Side-chain swaps in a nanobody against the chaperone DnaJ

A glutamine just past a histidine-proline-aspartate motif lay at the center of the site, flanked by polar and hydrophobic side chains on helices and short loops. The target was the molecular chaperone DnaJ from Gammaproteobacteria, possibly a single domain of it. Every structure and binding effect described here was predicted by computation, not measured.

Target sequence: MTQAQQAACELLEISPEQLDRQTLTQAYRRKMADFHPDQYQQLPPAVRQLIEQRAQQLNQARNCLEEFLESA

Starting nanobody sequence: QVQLQESGGGLVQAGGSLRLSCAASGRTDSIHTIGWFRKAPGKEREFVAAIIYKLGKIYYADSVKGRFAFSRDNAKNTVYLQMNSLKPEDTAVYYCVAMTSYFDSSGYLITYDYWGQGTQVTVSS

This is the structural model for those sequences.
């Protein structure tokens, strides 16, 4: 497991030992519930931009771990 | 399903201070953001300050930075707005807001914002 894959597990709060397609999907969905942009539409644009950046990081982490699981 | 109780408004001279309180009760586990907005006659509702729990940061409107201090008491589900160096331009009804979200059984994101009744702050010159 690379440093990037370990960082993705930390961001999604998944133990690497428990990582599979189901736990990845559940963790990703749980984290995206925290940062879905529709929740923050009344807040200033600068705040909304930070939310969007966090959601992008979660998408990247999911993609990284999906690739890891595909090659395993 | 969230109730908000605001207090602390009133009449104060310019340069003075007030402390607003907002106590949240009910289903508070769904709150992701809590803060303050204000509405003055003839103006649109304006963001004042809030905490976004999952970012762990307090945000202030530029017009109040350095004068207002937001704080939270997690044990009491209460937030405060300490307002110092008050100006006549700060005169408004101040609203506490609790922003909530959850996914329903069909997987749709449901959002609902709970607003207090507001507390009047009047700053005289």
């Amino acid at each position: 497991m690379t440093q990037a894959q370990q960082a993705a597990c930390e961001l999604l709060e998944i133990s690497p030992e428990q990582l599979d397609r189901q736990t990845l999907t559940q963790a990703y969905r749980r984290k995206m519930a925290d940062f879905h942009p529709d929740q923050y539409q009344q807040l200033p644009p600068a705040v909304r931009q930070l939310i969007e950046q966090r959601a992008q990081q979660l998408n990247q982490a999911r993609n990284c771990l999906e690739e890891f699981l595909e090659s395993a | 399903q969230v109730q908000l109780q605001e207090s602390g408004g009133g009449l104060v001279q310019a340069g003075g201070s007030l402390r607003l309180s907002c106590a949240a009760s009910g289903r508070t586990d769904s709150i992701h953001t809590i803060g303050w907005f204000r509405k003055a006659p003839g103006k649109e509702r304006e963001f004042v300050a809030a905490i976004i729990y999952k970012l762990g940061k307090i945000y202030y409107a530029d017009s109040v930075k350095g004068r207002f201090a937001f704080s939270r008491d997690n044990a009491k589900n209460t937030v405060y707005l300490q307002m110092n160096s008050l100006k006549p331009e700060d005169t408004a009804v101040y609203y506490c807001v609790a922003m909530t979200s959850y996914f329903d059984s069909s997987g749709y994101l449901i959002t609902y914002d709970y607003w207090g009744q507001g507390t009047q702050v009047t700053v005289s010159s």

Residues were numbered sequentially along each chain, not by an antibody scheme. All swaps were in the binder's three variable loops, CDR1 to CDR3. Each variant was built on and compared with the reference, the best design up to that point.

1. The first variant carried G56→D + Y108→R + Y112→D, in CDR2 and CDR3. None of the old residues touched the target steadily. Predicted recognition of the target was about equal to that of the reference, which was retained. The new residues made no steady contact either, which probably explained why the added charges mattered little. Binder K54 lost its salt bridge to target D34 without an evident net cost.

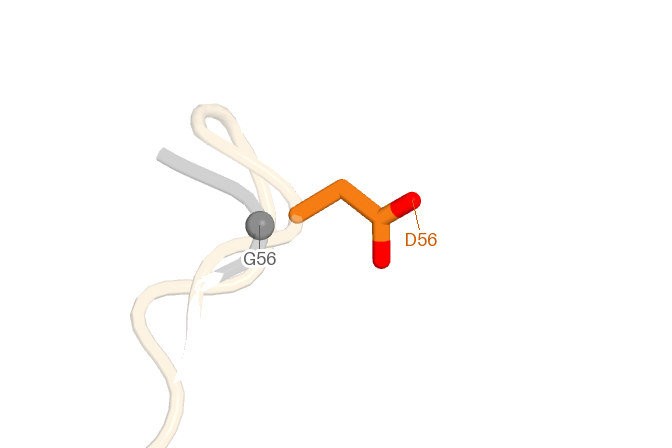
G56→D, with no target residue near enough to draw; in the close-ups, old side chains are gray, new ones orange and target residues blue. Only one of the repeated predictions is pictured each time, with dashes for its possible hydrogen bonds; only those that persist from model to model count as bonds in the text.

2. Y59→D + S101→G replaced a CDR2 tyrosine that rested on target V47 and L50, and a CDR3 serine hydrogen-bonded to target Q39. Relative to the reference, the pair seemed to strongly disfavor modelled complex formation and was dropped. No reliable binding arrangement emerged. Aspartate would suit the hydrophobic patch poorly and glycine lacks the serine hydroxyl, so either swap could have been responsible.

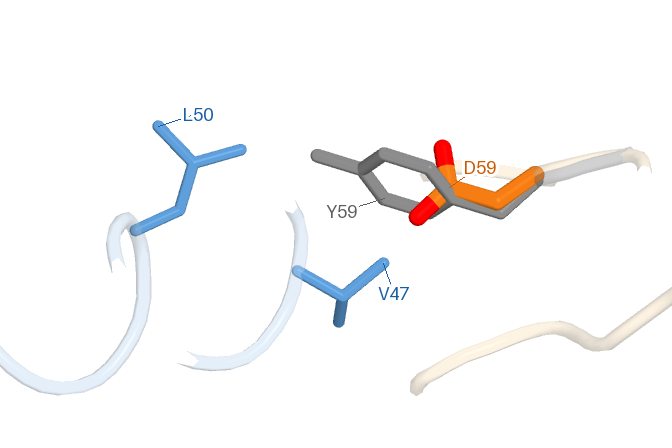
Y59→D near target V47 and L50, with the variant laid onto the earlier design's pose.

3. F103→Y + Y112→D altered two CDR3 rings: F103 lay against target A33, while Y112 had no lasting contact. This sequence was predicted to bind more tightly and became the reference. Y103 still lay against A33, and D112 found no steady partner, so these contacts did not explain the gain. The earlier neutral result with D112 hinted at the tyrosine, but neither swap was tested alone.

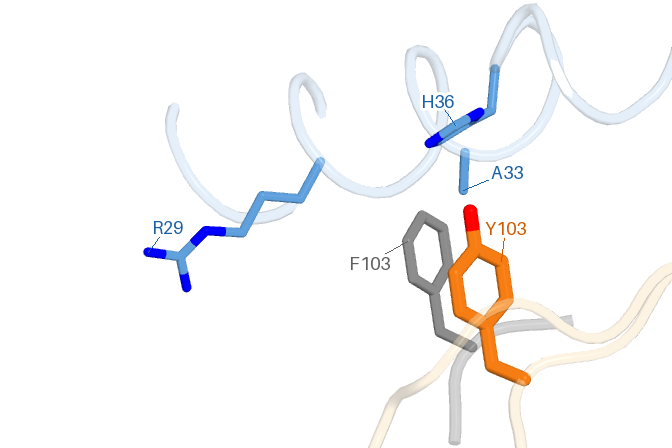
F103→Y with target R29, A33 and H36.

4. In K54→R + Y103→S + T111→K, the outgoing CDR2 lysine touched target F35 and formed a salt bridge with D34. Binder Y103 touched target A33, and T111 touched Q39. The computed bond with the target was about as strong as in the reference, and the swaps were not kept. Binder R54 preserved the salt bridge and added hydrogen bonds to target Q39, Y40 and the D34 backbone, while K111 also reached D38. However, S103 lost contact and binder I52 left target Y40 and L43. Gains and losses may have cancelled.

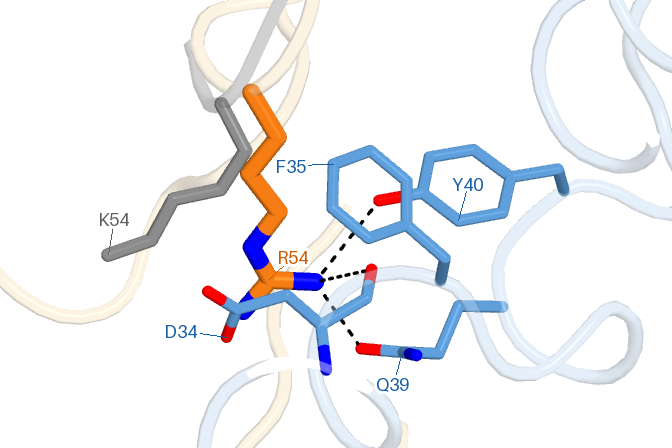
K54→R with target D34, F35, Q39 and Y40.

5. K54→R + S101→R + Y108→R placed arginines at the lysine paired with target D34, the serine bonded to target Q39, and a tyrosine without steady contact. Predicted recognition was far poorer than in the reference, which stayed. Binder R54 and R101 both formed salt bridges with target D34, but R54 also approached the like charge of target K31, and binder L109 left target H36. Crowded positive charge was a plausible cause. The swaps at 54 and 108 had each appeared in neutral variants, casting suspicion on R101 or the combination.

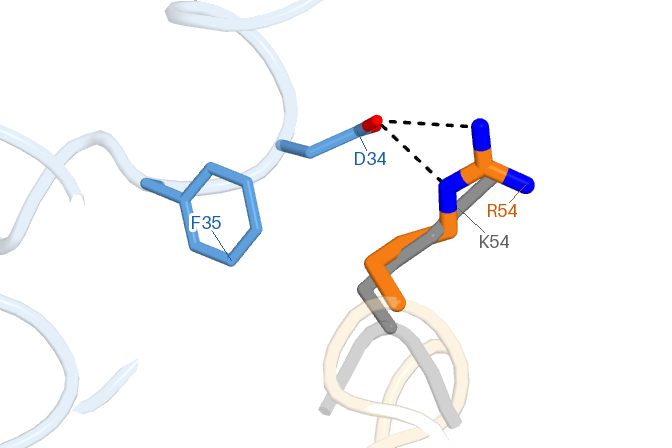
K54→R with target D34 and F35.

6. S101→E + Y103→F exchanged the serine at target Q39 and removed the hydroxyl from the ring at target A33. The swaps were predicted to disfavor complex formation severely and were discarded. The complex could not be modelled with confidence. Since phenylalanine had been compatible with the starting pose, glutamate was the likelier cause, perhaps because it brought bulk and negative charge near target D34.

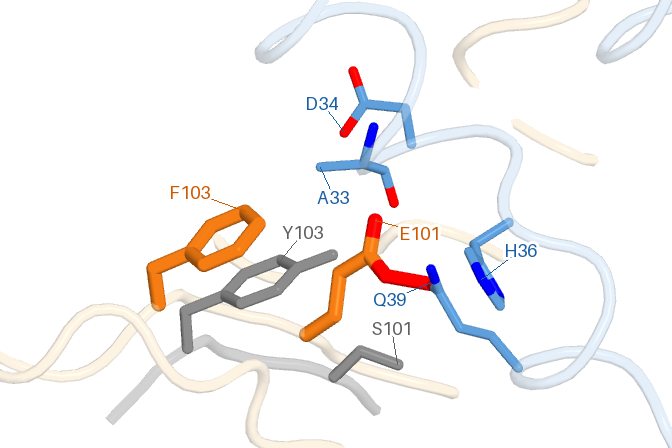
S101→E + Y103→F with target A33, D34, H36 and Q39.

7. Y103→W + L109→F + T111→V changed CDR3 residues that touched target A33, H36 and Q39, and Q39, respectively. The sequence bound more loosely in the prediction, leaving the reference in place. W103 shifted to target R29 and hydrogen-bonded to its backbone, F109 extended to A33, and V111 to D38. In CDR1, binder H32 traded its bond to the target Q39 backbone for one to the side chain, and T33 left target L43. The larger rings may have displaced the binder slightly.

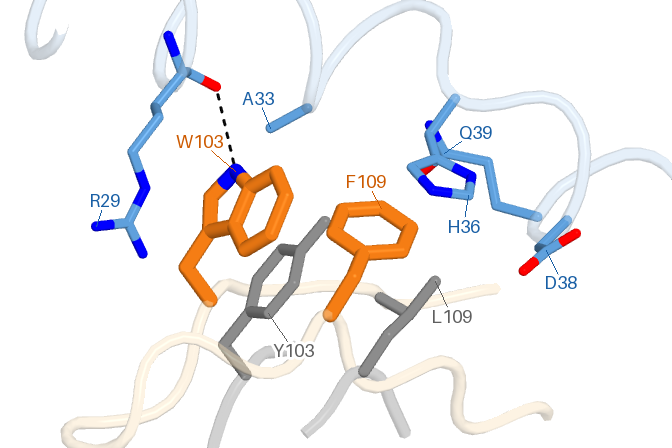
L109→F + Y103→W with target R29, A33, H36, D38 and Q39.

8. H32→R + K54→A + Y103→W replaced a CDR1 histidine that touched target Y40 and bonded to the Q39 backbone, the lysine paired with target D34, and the tyrosine on target A33. The modelled bond was roughly as strong as in the reference, so nothing was carried forward. Binder R32 took over the salt bridge with D34, A54 still touched target D34 and F35, and W103 again moved to target R29. Binder S101 and L109 lost their packing against target Q39, possibly offsetting their new contacts with A33.

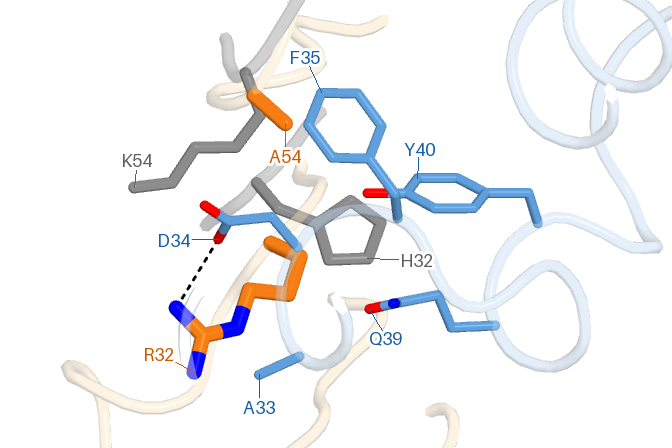
H32→R + K54→A with target A33, D34, F35, Q39 and Y40.

9. L55→T + Y103→F + L109→R involved two leucines and the ring at target A33. Binder L55 lay against target F35, I51 and R54, and binder L109 against target H36 and Q39. Computed recognition fell far below that of the reference, which was kept. The variant had no dependable pose. Replacing both leucines with polar residues probably weakened hydrophobic packing, although the individual effects were unresolved.

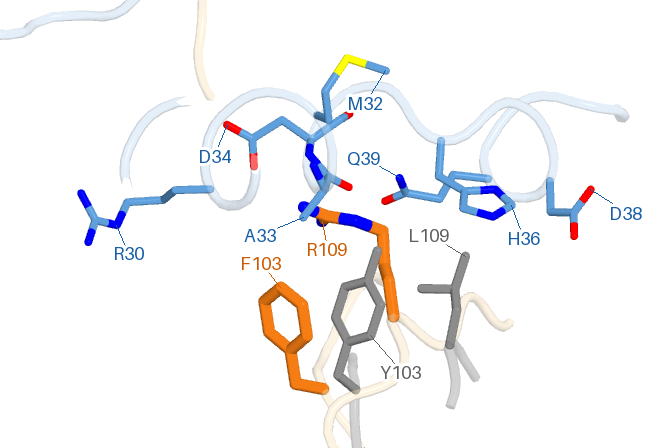
L109→R + Y103→F, laid onto the earlier design's pose, with target R30, M32, A33, D34, H36, D38 and Q39.

10. H32→R + I52→V + K54→A changed the histidine at target Q39 and Y40, a CDR2 isoleucine on target Y40 and L43, and the lysine at target D34 and F35. Together they seemed to favor predicted complex formation, giving a new reference. Binder R32 paired with target D34, V52 kept only Y40, and A54 stayed against D34 and F35. Binder S101 and Y103 gained hydrogen bonds to the target backbone at A33 and R29, respectively. Variant 8 had shared the relocated salt bridge without benefit, so the difference presumably lay in the smaller V52, in tyrosine rather than tryptophan at 103, or in both.

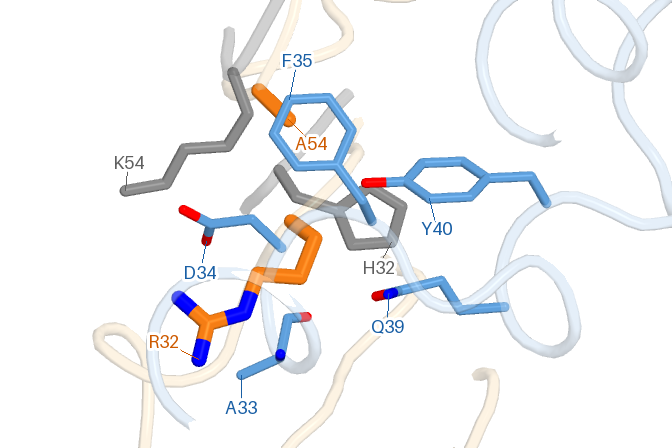
K54→A + H32→R with target A33, D34, F35, Q39 and Y40.

11. T33→V + T100→V + L109→I affected a CDR1 threonine on target L43, a CDR3 threonine that only grazed target Q39, and the leucine on target A33 and H36. The sequence was computed to bind more tightly and replaced the reference. Binder V33 touched both target Y40 and L43, V100 formed a main-chain hydrogen bond to Q39, and I109 retained H36. Binder M99 gained contact with target Q39 and Q42, while hydrogen bonds to R29 were lost. Valine resembles threonine in shape but lacks its hydroxyl, which probably suited the hydrophobic surface facing position 33.

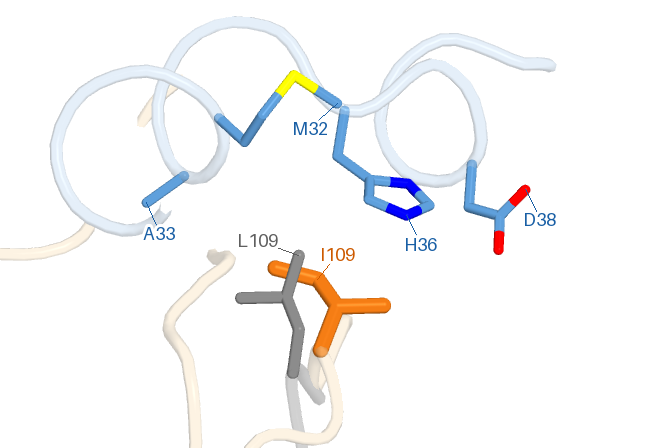
L109→I with target M32, A33, H36 and D38.

12. Y59→L + Y103→L replaced the tyrosine on target V47 and the one now spanning target R29, M32 and A33. The predicted bond was much weaker than in the reference, and both tyrosines were retained. Binder L59 still touched V47, but L103 missed M32. Binder R32 lost its hold on target A33, and M99 left target L43. Leucine apparently could not substitute for a broad ring at one or both positions.

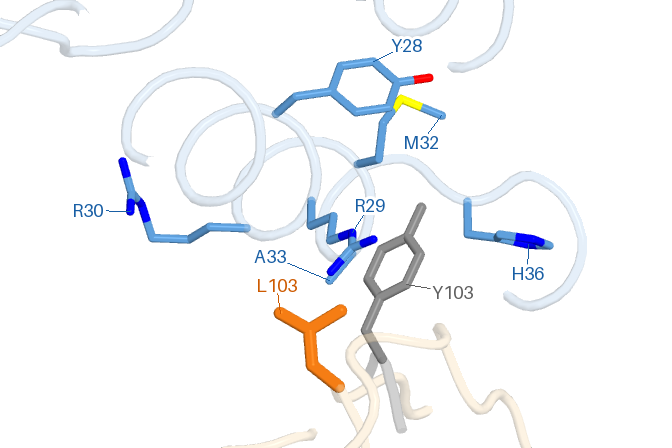
Y103→L with target Y28, R29, R30, M32, A33 and H36.

13. In Y103→R + D112→T + D113→Y, the old tyrosine covered target R29, M32 and A33, binder D112 brushed target Q39, and D113 hydrogen-bonded to Q42. Modelled recognition was poorer, and the reference stood. Binder R103 bonded to the backbone of target R29 but sat near its positive charge. T112 had no steady contact, while Y113 lay on target Q42 and bonded to the Q39 backbone. Repulsion, together with binder R32 leaving target A33 and Q39, may have outweighed the new bonds.

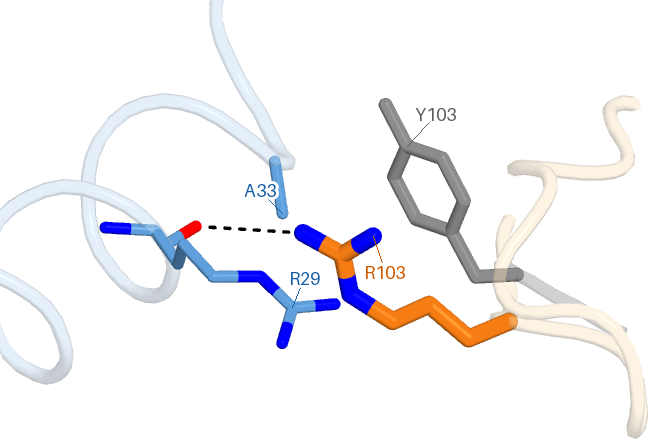
Y103→R with target R29 and A33, the old binder laid onto the new pose.

14. V33→T + V52→I + V100→T restored three starting residues. Binder V33 had touched target Y40 and L43, V52 had touched Y40, and V100 had bonded to Q39 through its main chain. The reversal seemed to disfavor complex formation in the model and was not adopted. Both threonines made only marginal contact, and the main-chain bond disappeared. Binder I52 reached target L43 and V47 as well, evidently without compensating. This supported the valines as a group.

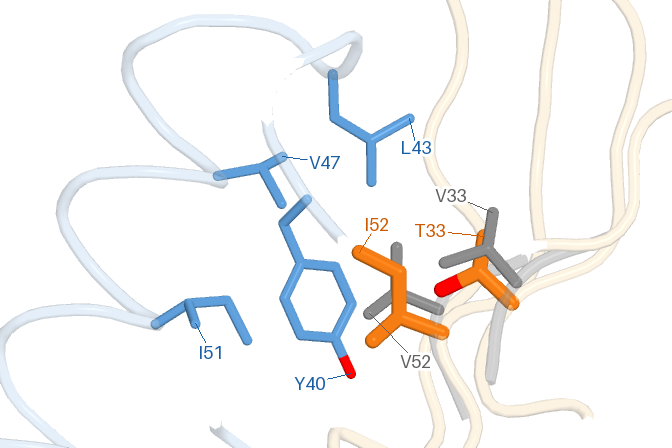
V52→I + V33→T with target Y40, L43, V47 and I51.

15. M99→T + Y103→D replaced a CDR3 methionine spanning target Q39, Q42 and L43, and the tyrosine on target R29, M32 and A33. This sequence was predicted to bind far more loosely and was set aside. Binder T99 reached only Q39, D103 made no steady contact, and R32 lost its salt bridge to target D34. The short, polar replacements probably left both surfaces poorly covered.

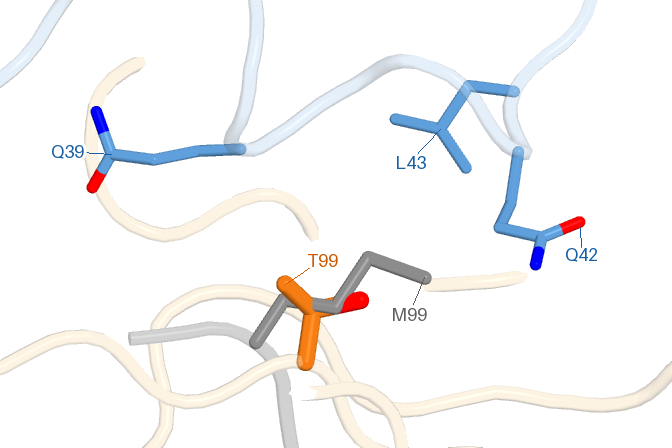
M99→T with target Q39, Q42 and L43.

16. L55→V + I109→D changed the leucine on target L50 and I51 and the isoleucine on target H36. The computed bond was much weaker than in the reference, which was unchanged. Binder V55 lost I51. D109 hydrogen-bonded to H36, but binder R32 and S101 no longer lay against target Q39, and M99 left L43. One polar bond apparently could not make up for the lost packing.

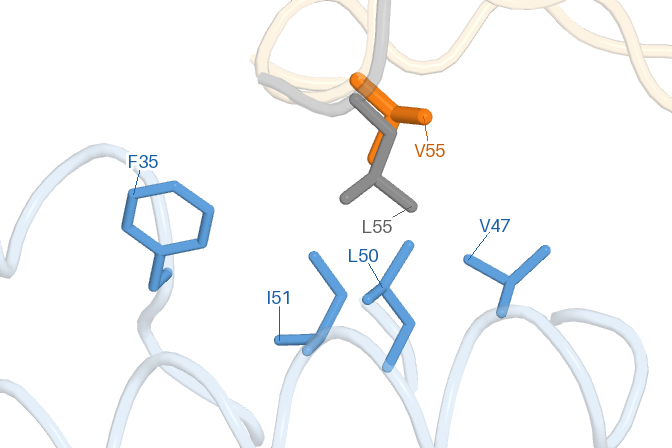
L55→V with target F35, V47, L50 and I51.

The best design was variant 11, carrying H32→R + T33→V + I52→V + K54→A + T100→V + F103→Y + L109→I + Y112→D. Its interface was modelled with confidence, and its predicted binding was far better than that of the starting nanobody.

Final sequence: QVQLQESGGGLVQAGGSLRLSCAASGRTDSIRVIGWFRKAPGKEREFVAAIVYALGKIYYADSVKGRFAFSRDNAKNTVYLQMNSLKPEDTAVYYCVAMVSYYDSSGYIITDDYWGQGTQVTVSS

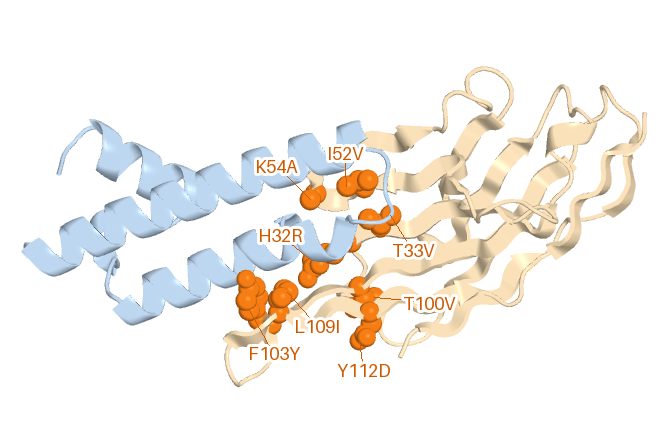
The final complex, with the target pale blue, the binder pale orange and side chains differing from the start as orange spheres.

Because swaps came in groups, single-position preferences remained inferences. The predictions favored hydrophobic coverage of target Y40, L43, P44, V47, L50 and I51, supplied by binder V33, V52, L55, Y59 and M99 and framework F37 and F47. Target Q39 was enclosed by binder R32, M99, S101, T111 and the main chain of V100. The favored design paired target D34 with a single arginine at binder 32, alongside a small residue at 54. It also had serine at 101, tyrosine at 103 over target R29, M32 and A33, an aliphatic side chain at 109 against H36, and aspartate at 113 bonded to Q42.

The predictions argued against charge at binder 101 or 109, extra positive charge near target R29 or K31, and shorter or more polar replacements for L55, Y59 and M99. New hydrogen bonds and salt bridges did not reliably improve predicted binding when existing packing was lost.